Designing a minibinder for a PPC domain protein

The starting design is an 84-residue minibinder that lies across the strands of a PPC domain-containing protein from Alcaligenaceae and runs alongside its N-terminal loop. All structures and effects here are computed, with mutants judged by interface scores rather than by experiment.

Target, possibly one domain of the protein: MSSRVLSVADWDVDDFQLHIEAGASIWDGVHQALKNAGIRFAQLEFLPGPLDVAVYHTAPPEQSGKTLVKYGAGIHLGRALLFSANAIYGAGFNGSPLLHCHGFLVDANDAMHGGHLDVVNCIAGAAGLSVQVGATPNIGFAADLDRTSNMHIFHPVRREGLSHGI

Starting binder: MEELTEEQRKFLEKAREIAKALEVQTGIPVPLDEGTTASIAAQEDFAVFSINRVDDEGTRSLIQGQIDKDDNIQNLEVYEFYRK

A model of the two together, with the target as the first chain:
């Protein structure tokens, strides 16, 4: 049974849209907007839009059966269309904000790419990016090392003292 | 009855392969109906996928990971989101 099934019940979600200005990284656009709104935890869906610089990682399969999955070096595409992406914004290993983003990109040759976006180095193009945000005031996300993938992934946690019913 | 292009047929075949592998290896049912969308990016030895689904109750699920050439699911993340 998958140990990565992350279920969240009784979730109150504040839905809104944010915009990442042209020339901003995905990280800066998301982090600045959410920080300014006082939001610590959110699920994000990226609408299609331009990237002037796209960088992502994949984790090629390991043959040993005992070796954990590892992400390779960043794959640089230059200009690309961000076709779609889903992200979790939450608390990283030491409590610092972290954006874990899994996305799909179309390069200049119309080839589809997918993987973990390097959100600091993905730069919004001329039209900017629109992002649908579901803020989760009752459910937090905390990154921890996942032994199966050998990477930090978010785990949902209930936030003590939040406005939830019994 | 819309006629499928070769590209659409290959995409659906791969999506079915991923859904079957998910159910067999994790027990997670992945119906490929109107409430389901998928993105798949093929690499030489594996494919990266993301599956978004909204069921009849309004529950949204996000299932993302990789599938290798032997149909093993790797790097799997599953999120379920409920709206009141």
């Amino acid at each position: 049974m998958s140990s990565r099934v992350l279920s969240v019940a009784d979730w109150d979600v504040d839905d809104f849209q944010l915009h990442i200005e042209a020339g901003a990284s995905i990280w800066d656009g998301v982090h600045q907007a959410l920080k300014n709104a006082g939001i610590r935890f959110a699920q994000l869906e990226f609408l299609p839009g331009p990237l002037d610089v796209a960088v992502y990682h994949t984790a090629p399969p390991e043959q040993s059966g005992k070796t954990l999955v590892k992400y390779g070096a960043g794959i640089h595409l230059g200009r690309a269309l961000l076709f779609s992406a889903n992200a979790i914004y939450g608390a990283g290993f030491n409590g610092s904000p972290l954006l874990h983003c899994h996305g799909f990109l179309v390069d200049a040759n119309d080839a589809m790419h997918g993987g973990h976006l390097d959100v600091v180095n993905c730069i919004a193009g001329a039209a900017g990016l629109s992002v649908q945000v579901g803020a989760t005031p009752n459910i937090g996300f905390a990154a921890d090392l996942d032994r199966t993938s050998n990477m930090h992934i978010f785990h949902p946690v209930r936030r003590e003292g939040l406005s939830h019913g019994i | 009855m819309e006629e499928l292009t070769e590209e659409q047929r290959k995409f659906l075949e791969k999506a079915r392969e991923i859904a079957k592998a998910l159910e067999v290896q994790t027990g997670i049912p992945v119906p490929l109906d109107e409430g389901t969308t998928a993105s798949i990016a093929a690499q030489e030895d594996f494919a990266v996928f993301s599956i978004n689904r909204v069921d009849d109750e309004g529950t949204r699920s996000l299932i993302q990971g990789q599938i290798d050439k032997d149909d093993n699911i790797q790097n799997l993340e599953v999120y379920e989101f409920y709206r009141k």

Binder S39, A41, V48 and S50 gather around target F104, while binder Q64 and E77 hydrogen-bond to target H102 and H100. The binder's sixth strand follows target R4 to V8, and binder R83 forms a salt bridge with target D15. Each mutant is made from, and compared with, the best design so far, called the working design.

What does I40->V + F46->Y + R83->E do? Binder I40 grazes target F104 and M112, binder F46 rests on target T58, P60 and P61, and binder R83 pairs with target D15. The score is essentially unchanged, so the working design stays. The tyrosine hydrogen-bonds to target T58 and new backbone bonds form elsewhere, perhaps offsetting the lost salt bridge.

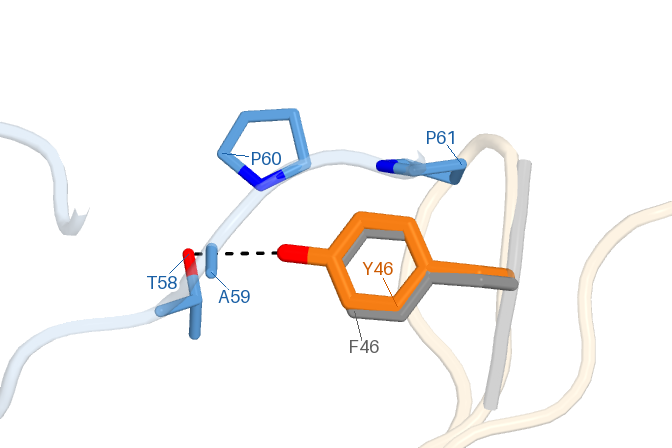
Binder F46->Y near target T58, A59, P60 and P61, with the old side chain gray, the new one orange and target residues blue. In every panel, a dashed line is a polar contact in that particular model; the text counts only contacts that most of the models share.

How does S50->K + R60->H + N75->M fare? Binder S50 touches target F104, binder R60 bonds to target Q43 and E45, and binder N75 skims target R4, A59, S149 and M151. The predicted effect is strongly negative. No reliable pose emerges. Lysine may crowd the F104 patch, or histidine may fall short of arginine's partners, but the causes cannot be separated.

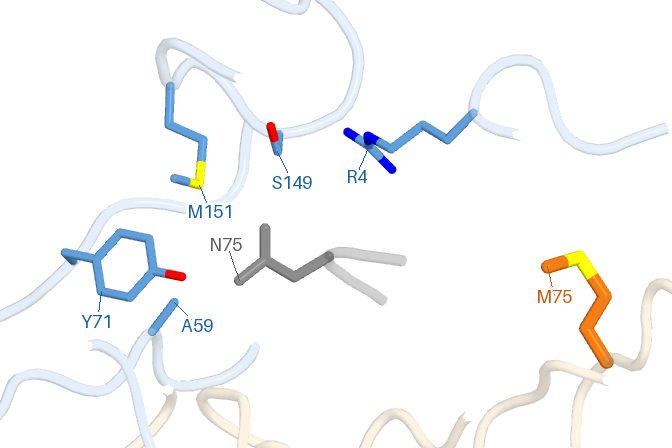
Binder N75->M, overlaid on the earlier pose, near target R4, A59, Y71, S149 and M151.

What about Q66->S, where the binder's glutamine hydrogen-bonds to the backbone of target A59? This mutant scores below the working design. Its placement is uncertain; serine may be too short to fill this part of the interface.

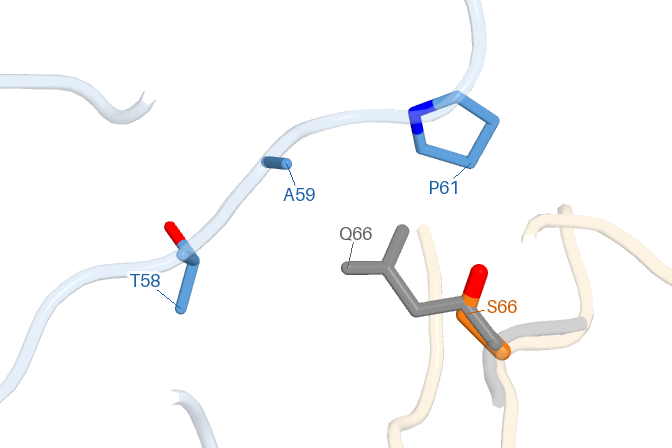
Binder Q66->S near target T58, A59 and P61.

What follows from E80->L? Binder E80 pairs backbone to backbone with target L6 and hydrogen-bonds to target S7. The mutation is predicted to be harmless, but with no gain it is not kept. Leucine lies against target S7 and extends the backbone pairing to target V8, while the salt bridge to target D15 disappears. These changes may cancel.

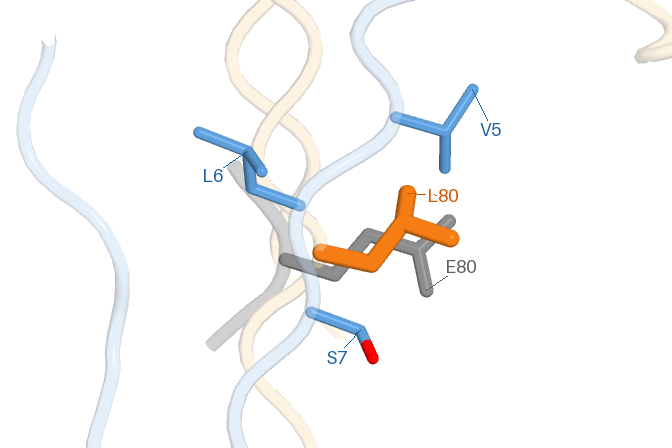
Binder E80->L near target V5, L6 and S7.

How does E77->W compare, given that the binder's glutamate hydrogen-bonds to target H100? Predicted binding is much weaker. The binder cannot be placed with confidence. A bulky indole cannot accept a hydrogen bond as a carboxylate does, and it probably crowds the site too.

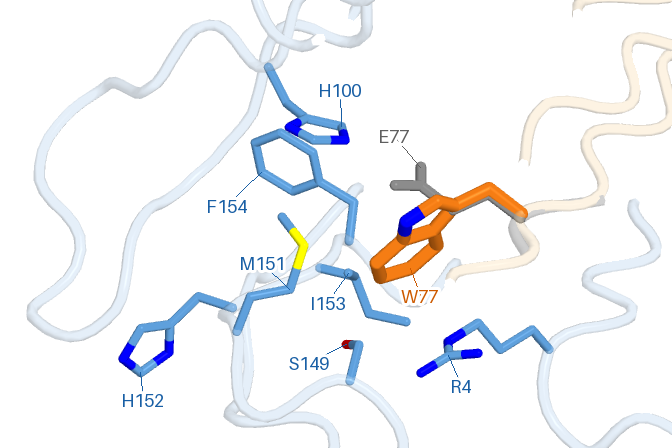
Binder E77->W, overlaid on the earlier pose, near target R4, H100 and S149 to F154, omitting residue 150.

What happens with D45->I + E77->R + F81->L? Binder D45 brushes target P61, binder E77 bonds to target H100, and binder F81 sits against target W11 and Q43. The mutant is far inferior by the score. It has no dependable pose. Losing the glutamate is again a suspect, although the other mutations may contribute.

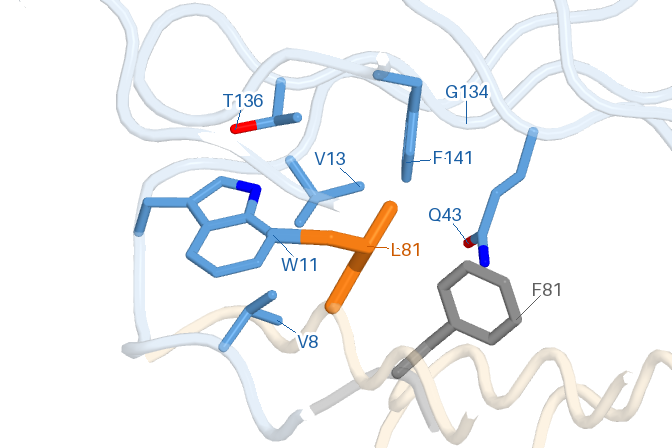
Binder F81->L near target V8, W11, V13, Q43, G134, T136 and F141.

What is the effect of L76->M, at a binder loop residue whose backbone hydrogen-bonds to target R4? The score stays about level, and leucine is retained. Methionine preserves the bond and adds packing against target R4, suggesting that the backbone matters more here than the choice of nonpolar side chain.

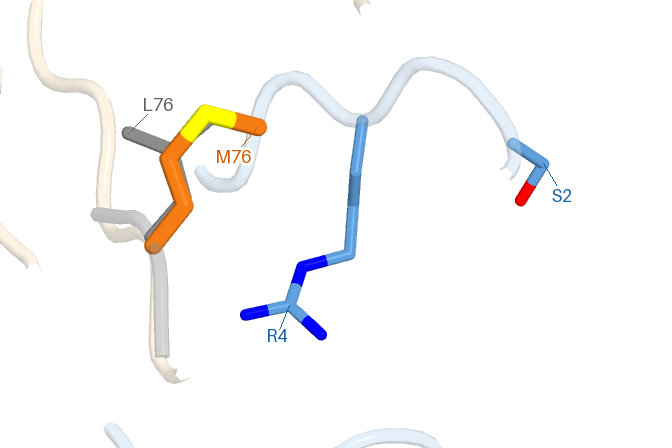
Binder L76->M near target S2 and R4.

How does F49->R turn out? Binder F49, in the third strand, has only glancing contact with target H102 and F104. The mutation is predicted to be very harmful. No convincing pose is found, and such faint contacts do not explain why. The phenylalanine may support the binder's own fold, a job poorly suited to a charged residue.

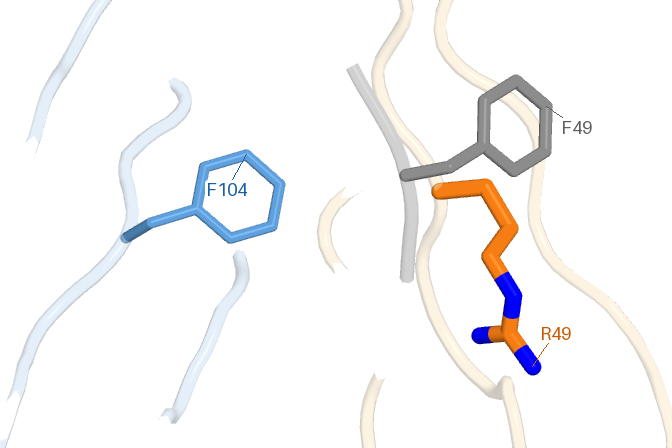
Binder F49->R, overlaid on the earlier pose, near target F104.

What comes of Q43->T + L62->F + N75->Y? Binder Q43 lightly touches target Y56 and G114, binder L62 rests on target N86, and binder N75 grazes the area around target A59 and M151. The predicted effect is negative. The pose is unreliable; the added rings may take too much room, though no single mutation can be blamed.

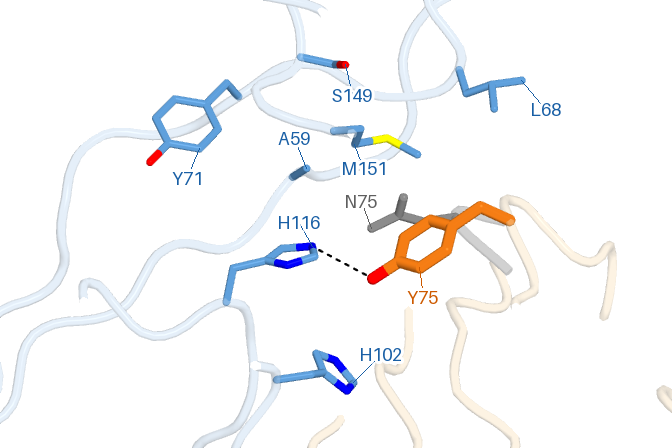
Binder N75->Y near target A59, L68, Y71, H102, H116, S149 and M151.

What does Y82->K do to a binder loop position that leans on target V8 and A9? The mutant scores above the working design and replaces it. Lysine still touches target V8, and its backbone pairs with target W11. A flexible side chain may let the tail settle more easily, but that bond is unlikely to be the whole reason, since it also appeared in the first mutant without benefit.

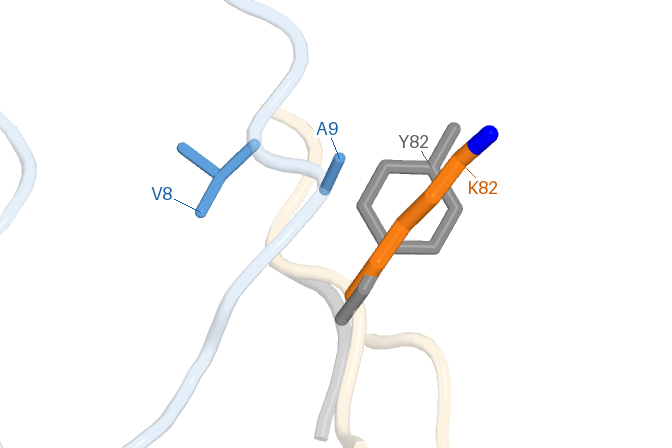
Binder Y82->K near target V8 and A9.

How does F49->M + Q66->N + E80->K fare? Binder F49 skims target H102 and F104, binder Q66 bonds to target A59, and binder E80 now only brushes target S7 and V8. Predicted binding is far weaker. The model gives no trustworthy pose. Replacing binder F49 and shortening binder Q66 each hurt alone, so either could be involved.

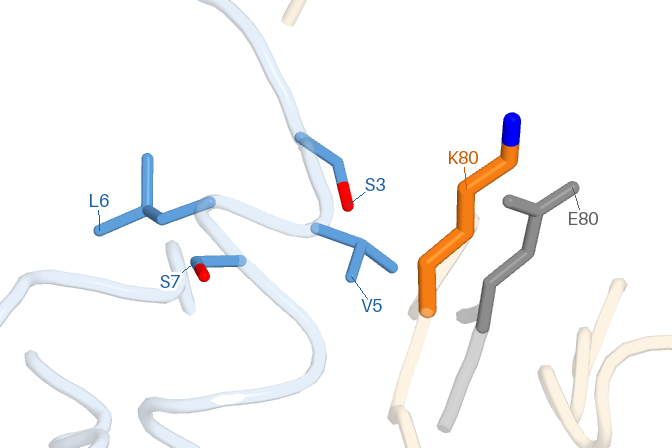
Binder E80->K near target S3, V5, L6 and S7.

What about P29->R, at a position in the binder's first strand with no steady target contact? The predicted effect is positive, and the mutation is carried forward. Arginine makes no steady contact either, and binder K82 loses its packing on target V8, so contacts do not explain the gain. Proline lacks a backbone NH, and replacing it may make the strand more regular.

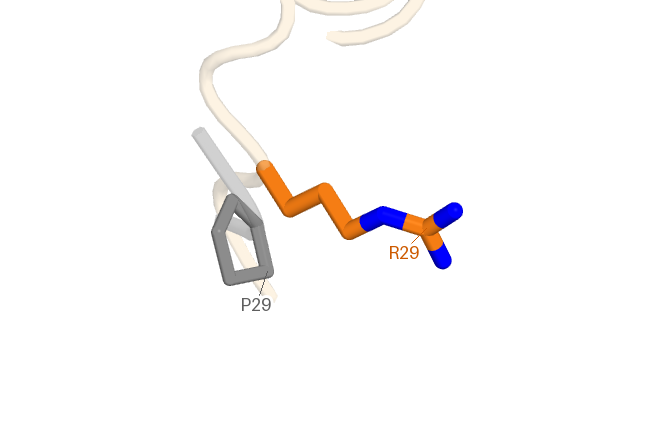
Binder P29->R, with no target residue close enough to draw.

What results from V24->W + N75->W + V78->Y? Binder V24 has no steady target contact, binder N75 now bonds to target A59 and touches target V69 and M151, and binder V78 meets target V5 and L6. The mutant is inferior by the score. The pose shifts, with binder W75 against target R4, V69, H102 and M151, and binder Y78 pairing with target S7 and V8. The extra bulk may push the strand out of register.

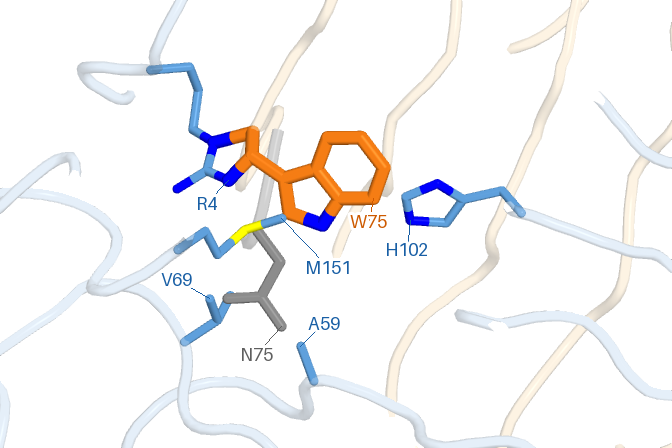
Binder N75->W near target R4, A59, V69, H102 and M151.

How does A41->S + E80->A + K82->F compare? Binder A41 nestles against target F104, M112 and H113. Binder E80 now pairs by backbone with target L6 and V8, and binder K82 with target V8, D10 and W11. The mutant scores far below the working design. Serine bonds to target M112, but the pose moves and phenylalanine lands on target V13, G134 and I139. The tail's lost backbone pairing plausibly outweighs these new contacts.

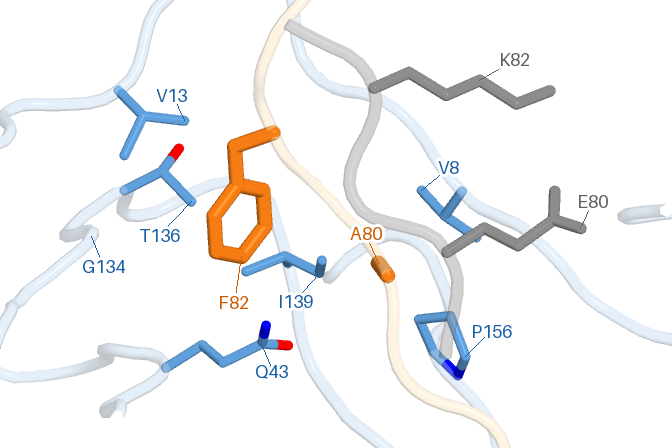
Binder K82->F and E80->A, with the old binder overlaid on the new pose, near target V8, V13, Q43, G134, T136, I139 and P156.

What is the effect of E80->V? The binder's glutamate lies on target V5 and pairs by backbone with target L6 and V8. Predicted binding is weaker. Only the bond to target V8 survives. Valine, shorter than glutamate or the tolerated leucine, may follow this stretch less closely.

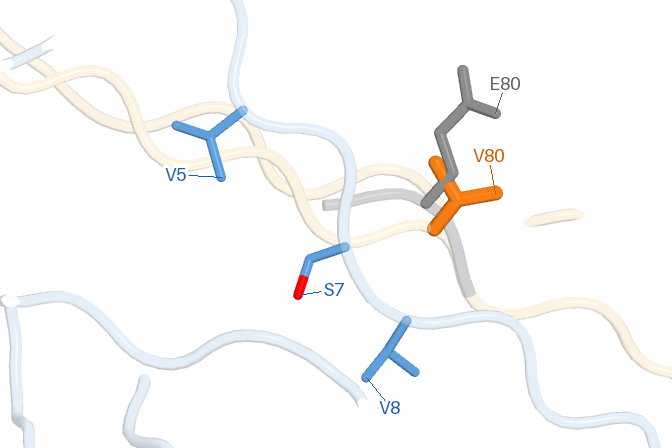
Binder E80->V near target V5, S7 and V8.

What happens with S39->V + Q66->E + E80->V? Binder S39 hydrogen-bonds to target S84 and touches target F104, binder Q66 bonds to target A59, and binder E80 runs along target V5, L6 and V8. This mutant is superior by the score and becomes the working design. Binder V39 packs against target F83, S84 and F104, while binder E66 and V80 make only faint contact. Binder Q25 and R29 gain hydrogen bonds to the backbones of target M112 and F83. Since E80->V hurt alone, the gain probably comes from the other mutations or the combination. The bond to target A59 is apparently dispensable here.

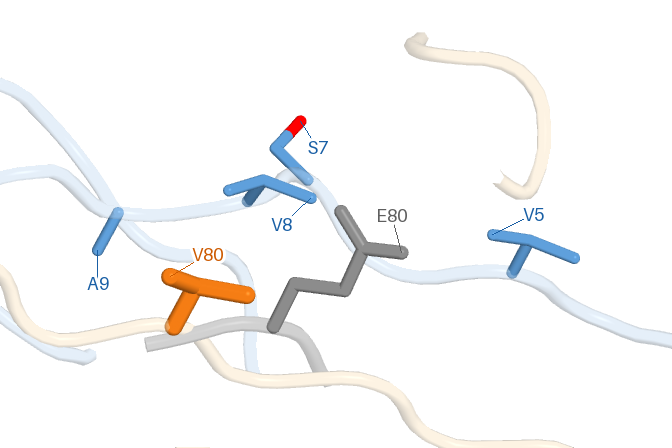
Binder E80->V near target V5, S7, V8 and A9.

How does V39->N turn out, with the binder's valine set against target F83, S84 and F104? The mutation is predicted to be harmful. Asparagine touches both rings and hydrogen-bonds to target S84, but binder Q25 and R29 lose their bonds to the target. A compact nonpolar side chain seems to suit this aromatic patch better and may help seat the first strand.

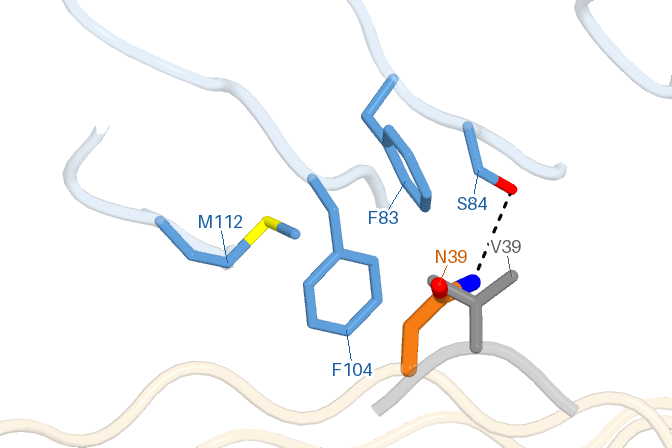
Binder V39->N near target F83, S84, F104 and M112.

What does L76->P do, now that the binder's leucine rests on target S3? The predicted effect is severely negative. No credible pose remains. Unlike methionine, proline restricts the backbone and removes its NH, which may distort the approach to the sixth strand.

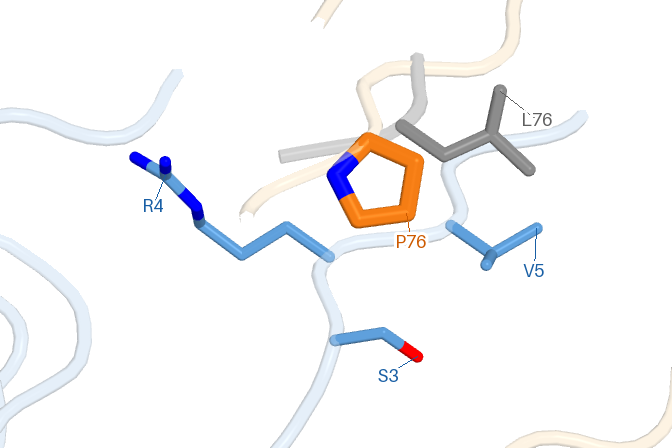
Binder L76->P near target S3, R4 and V5.

The best design carries P29->R + S39->V + Q66->E + E80->V + Y82->K. It scores far above the start, and its interface is predicted with confidence.

Final binder: MEELTEEQRKFLEKAREIAKALEVQTGIRVPLDEGTTAVIAAQEDFAVFSINRVDDEGTRSLIQGEIDKDDNIQNLEVYVFKRK

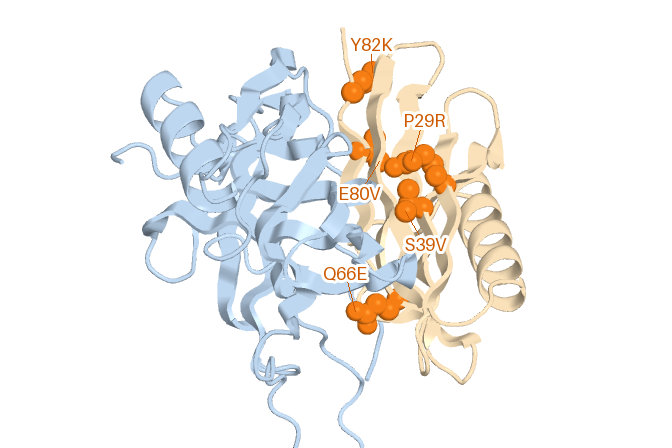
The final complex, with the target pale blue, the binder pale orange and side chains that differ from the start as orange spheres.

The predictions favor compact side chains around target F104: valine at binder 39 and 48, alanine at 41 and serine at 50, though only position 39 was tested alone. Polar partners border this patch, with binder E77 bonding to target H100, binder Q64 to target H102 and binder N52 to target N86. The binder's first strand meets target F83 and M112. In the tail, binder Y79 and F81 supply aromatic packing, binder K82, preferred over tyrosine, pairs by backbone with target W11, and binder R83 offers a positive charge to target D15.

The predictions also favor keeping phenylalanine at binder 49 and a long side chain at 66. They argue against proline at binder 29 or 76, tryptophan at 77 and asparagine at 39, and more tentatively against large rings at 75. Valine at binder 80 succeeds only in combination and is not a preference to copy on its own.